The target was an outer membrane beta-barrel domain protein from Gammaproteobacteria. Its site was a largely hydrophobic stretch of strands and adjoining loops, against which a 63-residue minibinder laid two helices.

Target sequence: MRKSILSTLVLAGIVSAPAMATNVETFMGGGVGYQLDNFKDAAKMHSEDASYQIRGGVIVDNHHRLMATYGYKKDKFNIASDEVTTKAKHKQDLYLVSYDYLVPVTSNINIFAGASMGAAHNKLTAKISGESLKNSSTDFVWGGQLGAMVQLTDNISSDLTYRYLDQNYKTDDIRLKGTEQVVWSVDYKF

Starting binder: DSPYEREAREKRLSELTGKHVFHVMFAYLLQEQGGDPDMLQRSLRYVKKYEDQIEAVLEEARQ

Modelled complex:
């Protein structure tokens, strides 16, 4: 009984505290970066693709960043050999929600680490015998990130983020292990 | 064709297309990064294999 009463009072206090003293900063921003898709067992090949991201979220009490991100990349692949001339396209829409814990290292620099989860929608397109052929899939992704943030002005910050996302795709004897991103972003605080 | 037969064909084409594009991407990377020639040749055989299977499905739809 006493534990339940105490827990209720603590929970009520926690819910009340943000309304009285919580600092909440809202931001929106965008970034550019590179995505590295790693292949296992097939020669440790990787792809490097430019990606573009927009994001928005909140920073609570200068330590907790909650963020939603939309990312986009498009690549084209052309191969030509004796018998095969093939053109293919890959589009990816990436939808992430993220939590980062921010640690101040100077008055205007934070380092951070956190986690993300979301979905990747992949569209693969090829043209064969005059026909346009498509494959699409939506896959759950999850992972973590770390990076550094610099407050450039009262309203503008920039960060550099390294993110690892787990994804598994295998066909025949080729396996995609996971995805790494390096993203440079600029955020505006309202 | 019935709606069910059309849907089954479209699913098969979609699956083959995904595999085809994946091998095209892998072959491209092997060429770009100077990868193992034996792996490149194998990857190109998969590209051709899936192209032939896609063409076979498309030909079936025309009959």
């Amino acid at each position: 009984m006493r534990k339940s009463i105490l827990s209720t009072l603590v929970l009520a206090g926690i819910v009340s505290a943000p309304a009285m003293a919580t600092n909440v900063e809202t931001f929106m921003g965008g970034g550019v970066g590179y995505q590295l898709d790693n292949f296992k067992d097939a020669a440790k090949m990787h792809s490097e693709d430019a990606s573009y991201q927009i994001r928005g979220g909140v920073i609570v009490d200068n330590h907790h960043r909650l963020m939603a991100t939309y990312g986009y990349k498009k690549d084209k692949f052309n191969i030509a050999s004796d018998e095969v001339t093939t053109k293919a396209k890959h589009k990816q829409d990436l939808y992430l929600v993220s939590y980062d814990y921010l640690v101040p290292v100077t008055s205007n620099i934070n380092i951070f680490a956190g986690a993300s989860m979301g979905a990747a929608h992949n569209k693969l397109t090829a043209k064969i015998s005059g026909e346009s052929l498509k494959n699409s899939s939506t896959d759950f992704v999850w992972g973590g990130q770390l990076g550094a943030m610099v407050q450039l002005t009262d309203n503008i910050s920039s960060d550099l983020t390294y993110r690892y996302l787990d994804q598994n795709y295998k066909t025949d004897d080729i396996r995609l292990k996971g995805t790494e991103q390096v993203v440079w972003s600029v955020d505006y605080k309202f | 064709d019935s709606p069910y037969e059309r849907e089954a064909r479209e699913k098969r084409l979609s699956e083959l297309t995904g595999k085809h594009v994946f091998h095209v991407m892998f072959a491209y990377l092997l060429q770009e990064q100077g990868g193992d020639p034996d792996m490149l040749q194998r990857s190109l055989r998969y590209v051709k294999k899936y192209e032939d299977q896609i063409e076979a499905v498309l030909e079936e739809a025309r009959q």

Every structure and effect described here came from prediction rather than measurement. Each variant was made from the parent sequence, the best design up to then, and only improvements were carried forward.

## L13→V + E51→R

Binder L13, in helix 1, grazed target L133, while E51, in helix 2, hydrogen-bonded to target T86. The L13→V + E51→R variant kept its predicted affinity. Valine settled against L133, and arginine gave up the hydrogen bond. Either both changes mattered little or they offset each other.

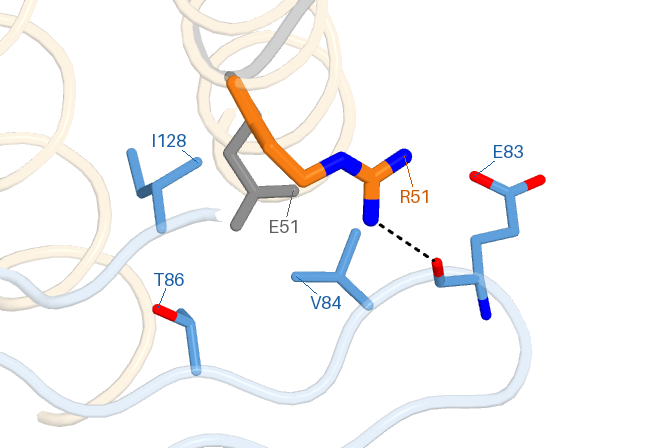
E51→R (old side chain gray, new orange) beside target E83, V84, T86 and I128 (blue). Each close-up shows one of several predicted models, with close polar atoms joined by dashes; some don't hold up in repeat predictions, and the text doesn't count them.

## Q33→A + Y50→F

Binder Q33, in helix 1, lay against target M45 and hydrogen-bonded to the H46 backbone; binder Y50, in helix 2, bonded to target D172. Q33→A + Y50→F appeared to have no effect on modelled binding. Both hydrogen bonds vanished, suggesting that these loop groups were about as well served by water.

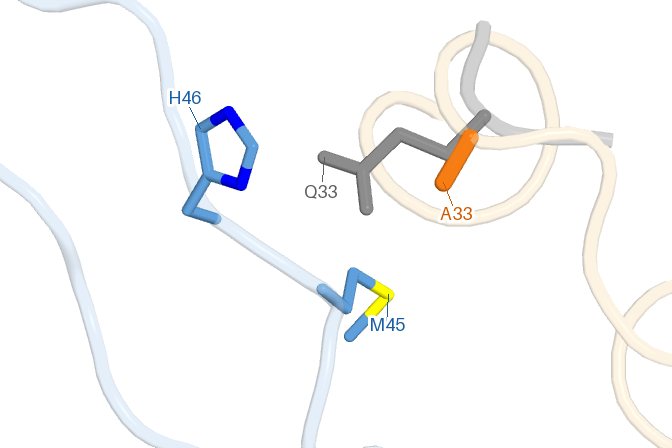
Q33→A beside target M45 and H46.

## Y46→N

The Y46→N variant replaced a helix 2 ring resting on target D172. It was predicted to bind neither more strongly nor more weakly than the parent sequence. Asparagine scarcely reached D172, so the ring's contact was probably worth little.

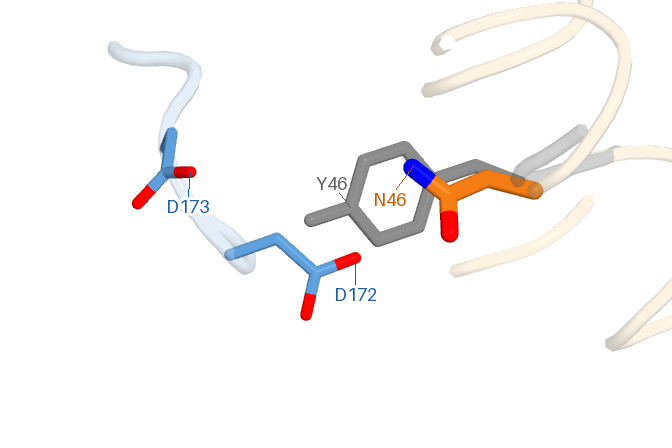
Y46→N near target D172 and D173.

## A27→S

The binder was altered by A27→S, where helix 1 met target I79. Its predicted grip stayed as it was. Serine kept that contact, apparently small enough to fit despite its hydroxyl.

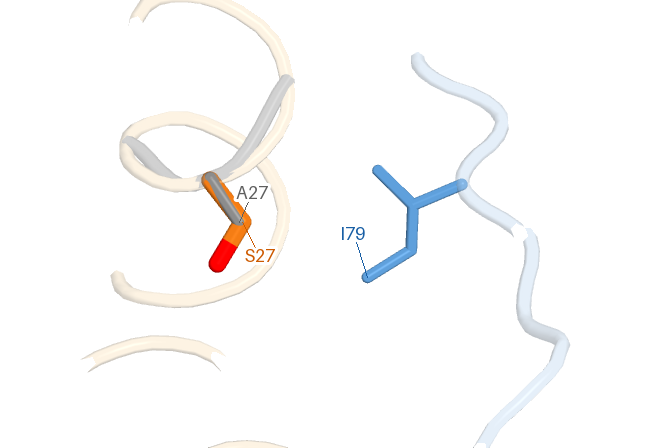
A27→S beside target I79.

## Y50→H

Y50→H exchanged the tyrosine bonded to target D172 for a smaller ring. Computed binding was unaltered. Histidine only brushed D172, as phenylalanine had, again implying a dispensable hydrogen bond.

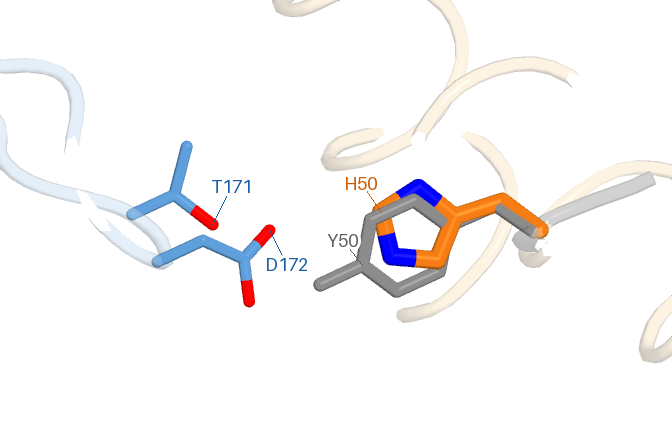
Y50→H near target T171 and D172.

## R42→L

Binder R42, in helix 2, formed a salt bridge with target D173. With R42→L in place, the binder was predicted to match the parent sequence. Leucine found no lasting partner. The bridge may have gained about as much as it cost in displaced water.

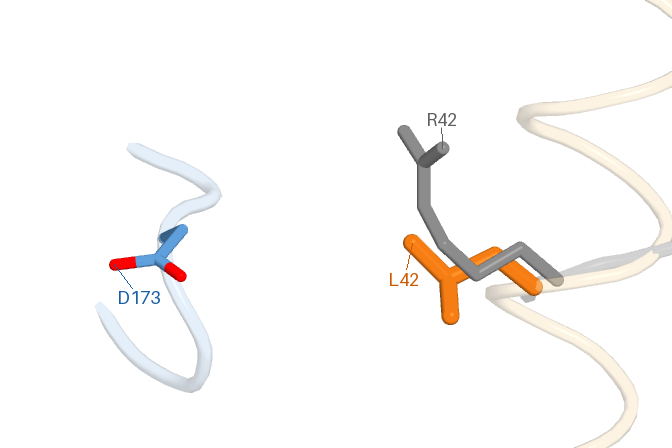
R42→L near target D173.

## F22→L

Binder F22, in helix 1, sat among target F39, Y169, T171 and I174. The F22→L variant gained predicted affinity and became the parent sequence. Leucine kept Y169 and T171 but traded F39 and I174 for target L124. A smaller aliphatic side chain plausibly fitted these strands better than a rigid ring.

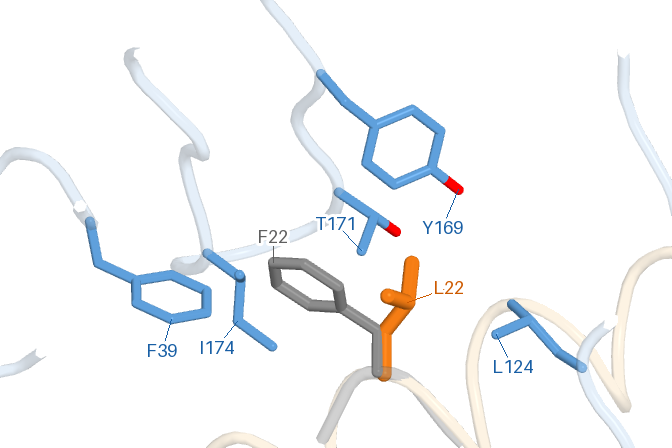
F22→L among target F39, L124, Y169, T171 and I174.

## Q33→H

Q33→H replaced the glutamine touching target M45 and the H46 backbone. It appeared to leave predicted binding unaffected. Histidine preserved the hydrogen bond and leaned on both residues, but extra contact with this loop seemed to add little.

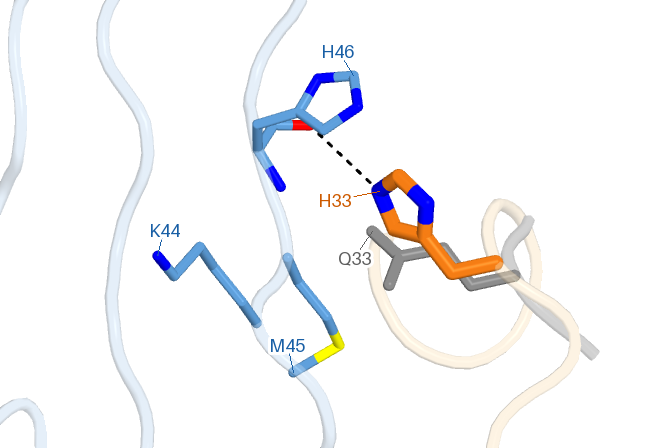
Q33→H beside target K44, M45 and H46.

## M39→V

The M39→V variant shortened a helix 2 side chain lying on target A42. It was modelled as neither a stronger nor a weaker binder. Valine made no persistent contact, suggesting that this position was peripheral.

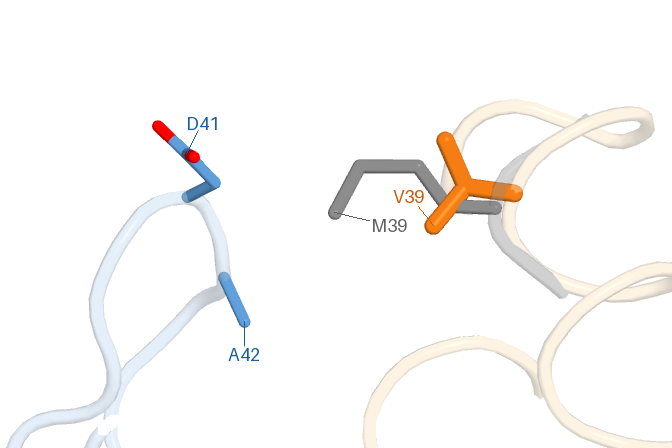
M39→V near target D41 and A42.

## M25→F + Q33→Y

Helix 1 was altered by M25→F + Q33→Y. The methionine had touched target F77 and H90, and the glutamine target M45 and H46. The predicted grip loosened.

Phenylalanine met target F39 and F77, and tyrosine added a hydrogen bond to H46, but binder Y28, L30 and M39 lost target I79, M45 and A42, respectively. The added bulk may have unseated its neighbours, though neither substitution could be blamed alone.

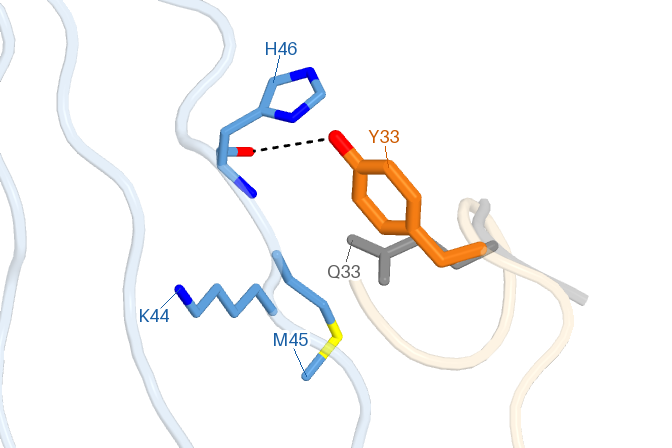
Q33→Y beside target K44, M45 and H46.

## L29→I

L29→I changed a helix 1 leucine that contacted target F39, H46 and S47. Binding was computed to be unchanged. Isoleucine held F39 and shifted to target M45, apparently an even exchange of packing.

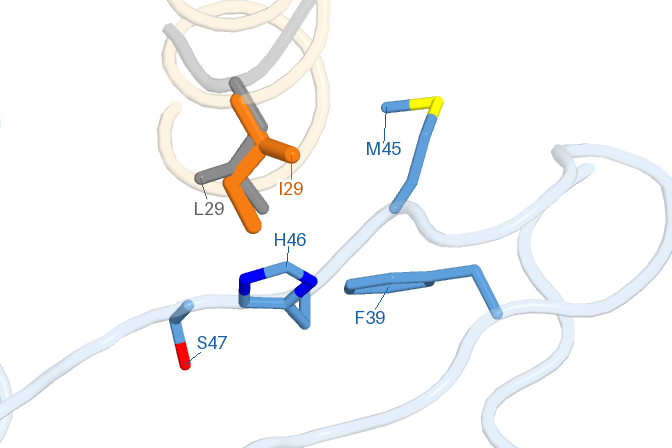
L29→I among target F39, M45, H46 and S47.

## L29→R

L29→R replaced the same leucine, still against target F39, H46 and S47. With it in place, the binder was predicted to outbind the parent sequence, and the substitution was kept.

Arginine lay along target M45 and formed salt bridges with D37, E48 and D75. Its length and charge probably let it engage an acidic cluster that neither leucine nor isoleucine could use, outweighing repulsion from nearby target K73.

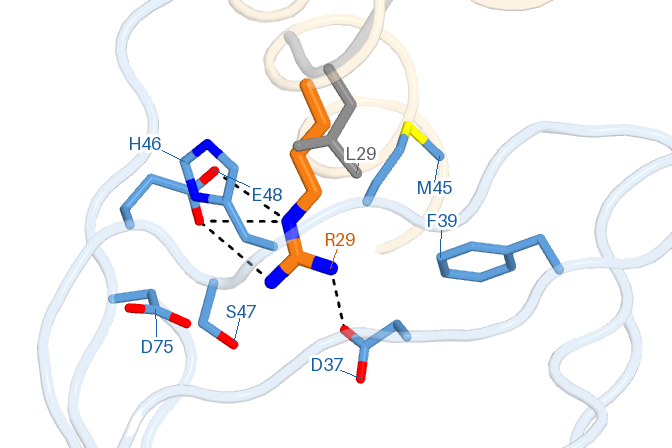
L29→R with target D37, F39, M45, E48 and D75.

## H23→N

Binder H23, in helix 1, hydrogen-bonded to target D172 and rested against it and I174. The H23→N variant lost predicted affinity. Asparagine retained only I174, and binder R29 and R42 lost their bridges to target D37 and D173, although binder K19 gained one to D172. Histidine may have helped position the helix against this loop.

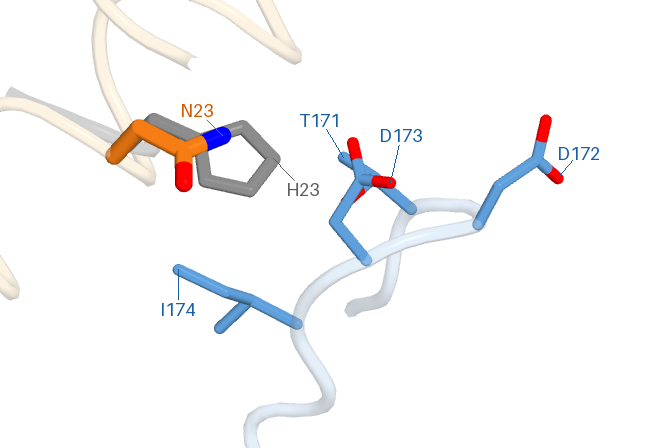
H23→N beside target T171, D172, D173 and I174.

## V21→I

Binder V21, in helix 1, nestled against target A88 and L124. V21→I appeared to impair modelled binding. Isoleucine also reached target T125 and A126, but binder L22, V24 and L44 came away from target L124, A88 and I79, respectively. The extra carbon probably overfilled a snug site.

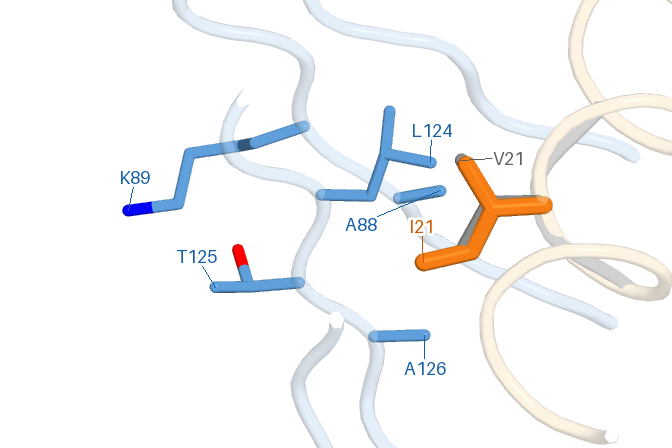
V21→I among target A88, L124, T125 and A126.

## E15→A

The E15→A variant trimmed a helix 1 glutamate that skimmed target N135. It was expected to bind no more or less strongly than the parent sequence. Alanine's contact was equally faint, so the charge seemed unimportant here.

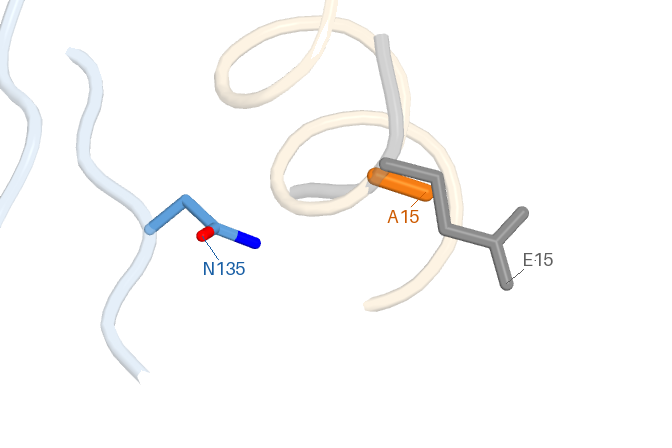
E15→A near target N135.

## L22→M + Q31→R

Helix 1 was altered by L22→M + Q31→R. The leucine had contacted target L124, Y169 and T171, while the glutamine hardly reached target I79. The predicted grip tightened, and both substitutions were kept.

Methionine retained L124 and Y169, and arginine hydrogen-bonded to the backbone of target A80. Binder V21 and A27 also gained contact with target T125 and I79, respectively. Methionine's flexibility, the new bond or both could have been responsible.

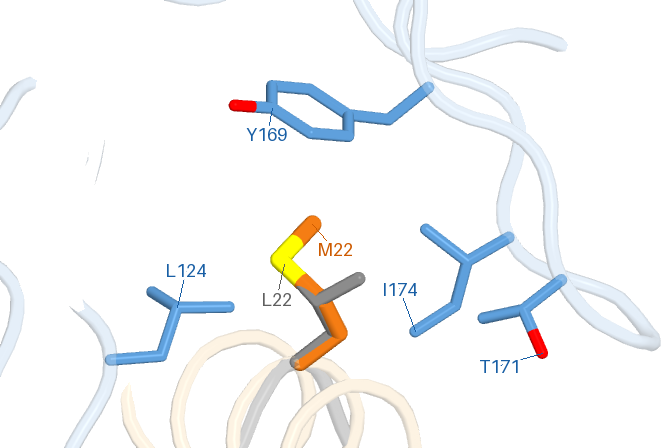
L22→M among target L124, Y169, T171 and I174.

## L30→M + Q33→F

L30→M + Q33→F changed two helix 1 residues resting on target M45, the glutamine also touching H46 and bonding to its backbone. Computed binding was weaker.

Methionine only grazed the loop, phenylalanine lay against it without the hydrogen bond, and binder R29 lost its bridge to target E48. Since alanine had shed the same hydrogen bond harmlessly, disturbed packing or the lost bridge seemed likelier causes, though the substitutions were not separated.

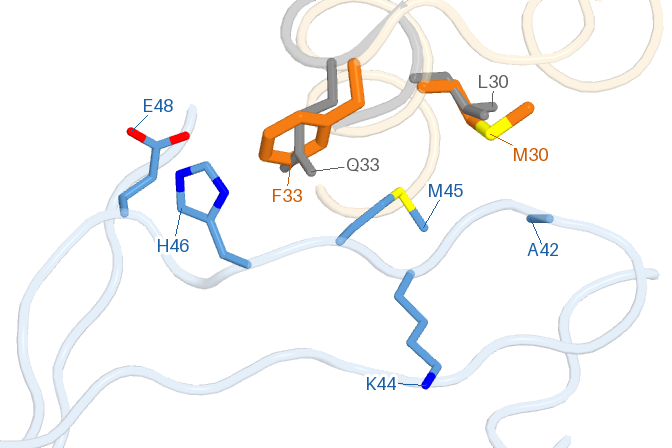
L30→M + Q33→F beside target A42, M45, H46 and E48.

## What the target wanted

The best design carried F22→M + L29→R + Q31→R. It was predicted to bind far better than the starting binder, with a confidently modelled interface.

Final binder: DSPYEREAREKRLSELTGKHVMHVMFAYRLREQGGDPDMLQRSLRYVKKYEDQIEAVLEEARQ

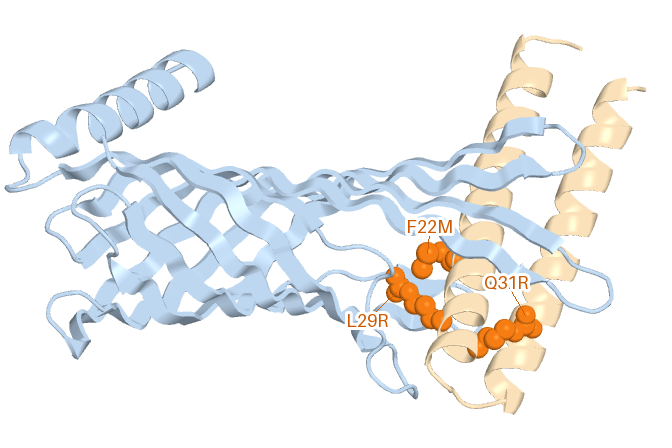
The final complex, with the target pale blue, the binder pale orange and side chains that differ from the start as orange spheres.

The predictions favored a hydrophobic face on helix 1, where binder positions 21, 22, 24, 25, 26 and 28 covered the strands. Fit counted for more than bulk: valine was preferred to isoleucine at 21, and a non-aromatic hydrophobic side chain to phenylalanine at 22. Around that face, they favored histidine at 23 against target D172 and arginine at 29 reaching target D37, E48 and D75. Arginine at 31 was favored together with methionine at 22.

Binder positions 13, 15, 27, 39, 42, 46, 50 and 51 tolerated the substitutions tried, even when polar bonds were lost, and position 33 accepted alanine or histidine. The predictions argued against enlarging V21, replacing H23 with asparagine, or pairing a large aromatic at 33 with M25→F or L30→M, all of which cost the binder contacts elsewhere in the interface.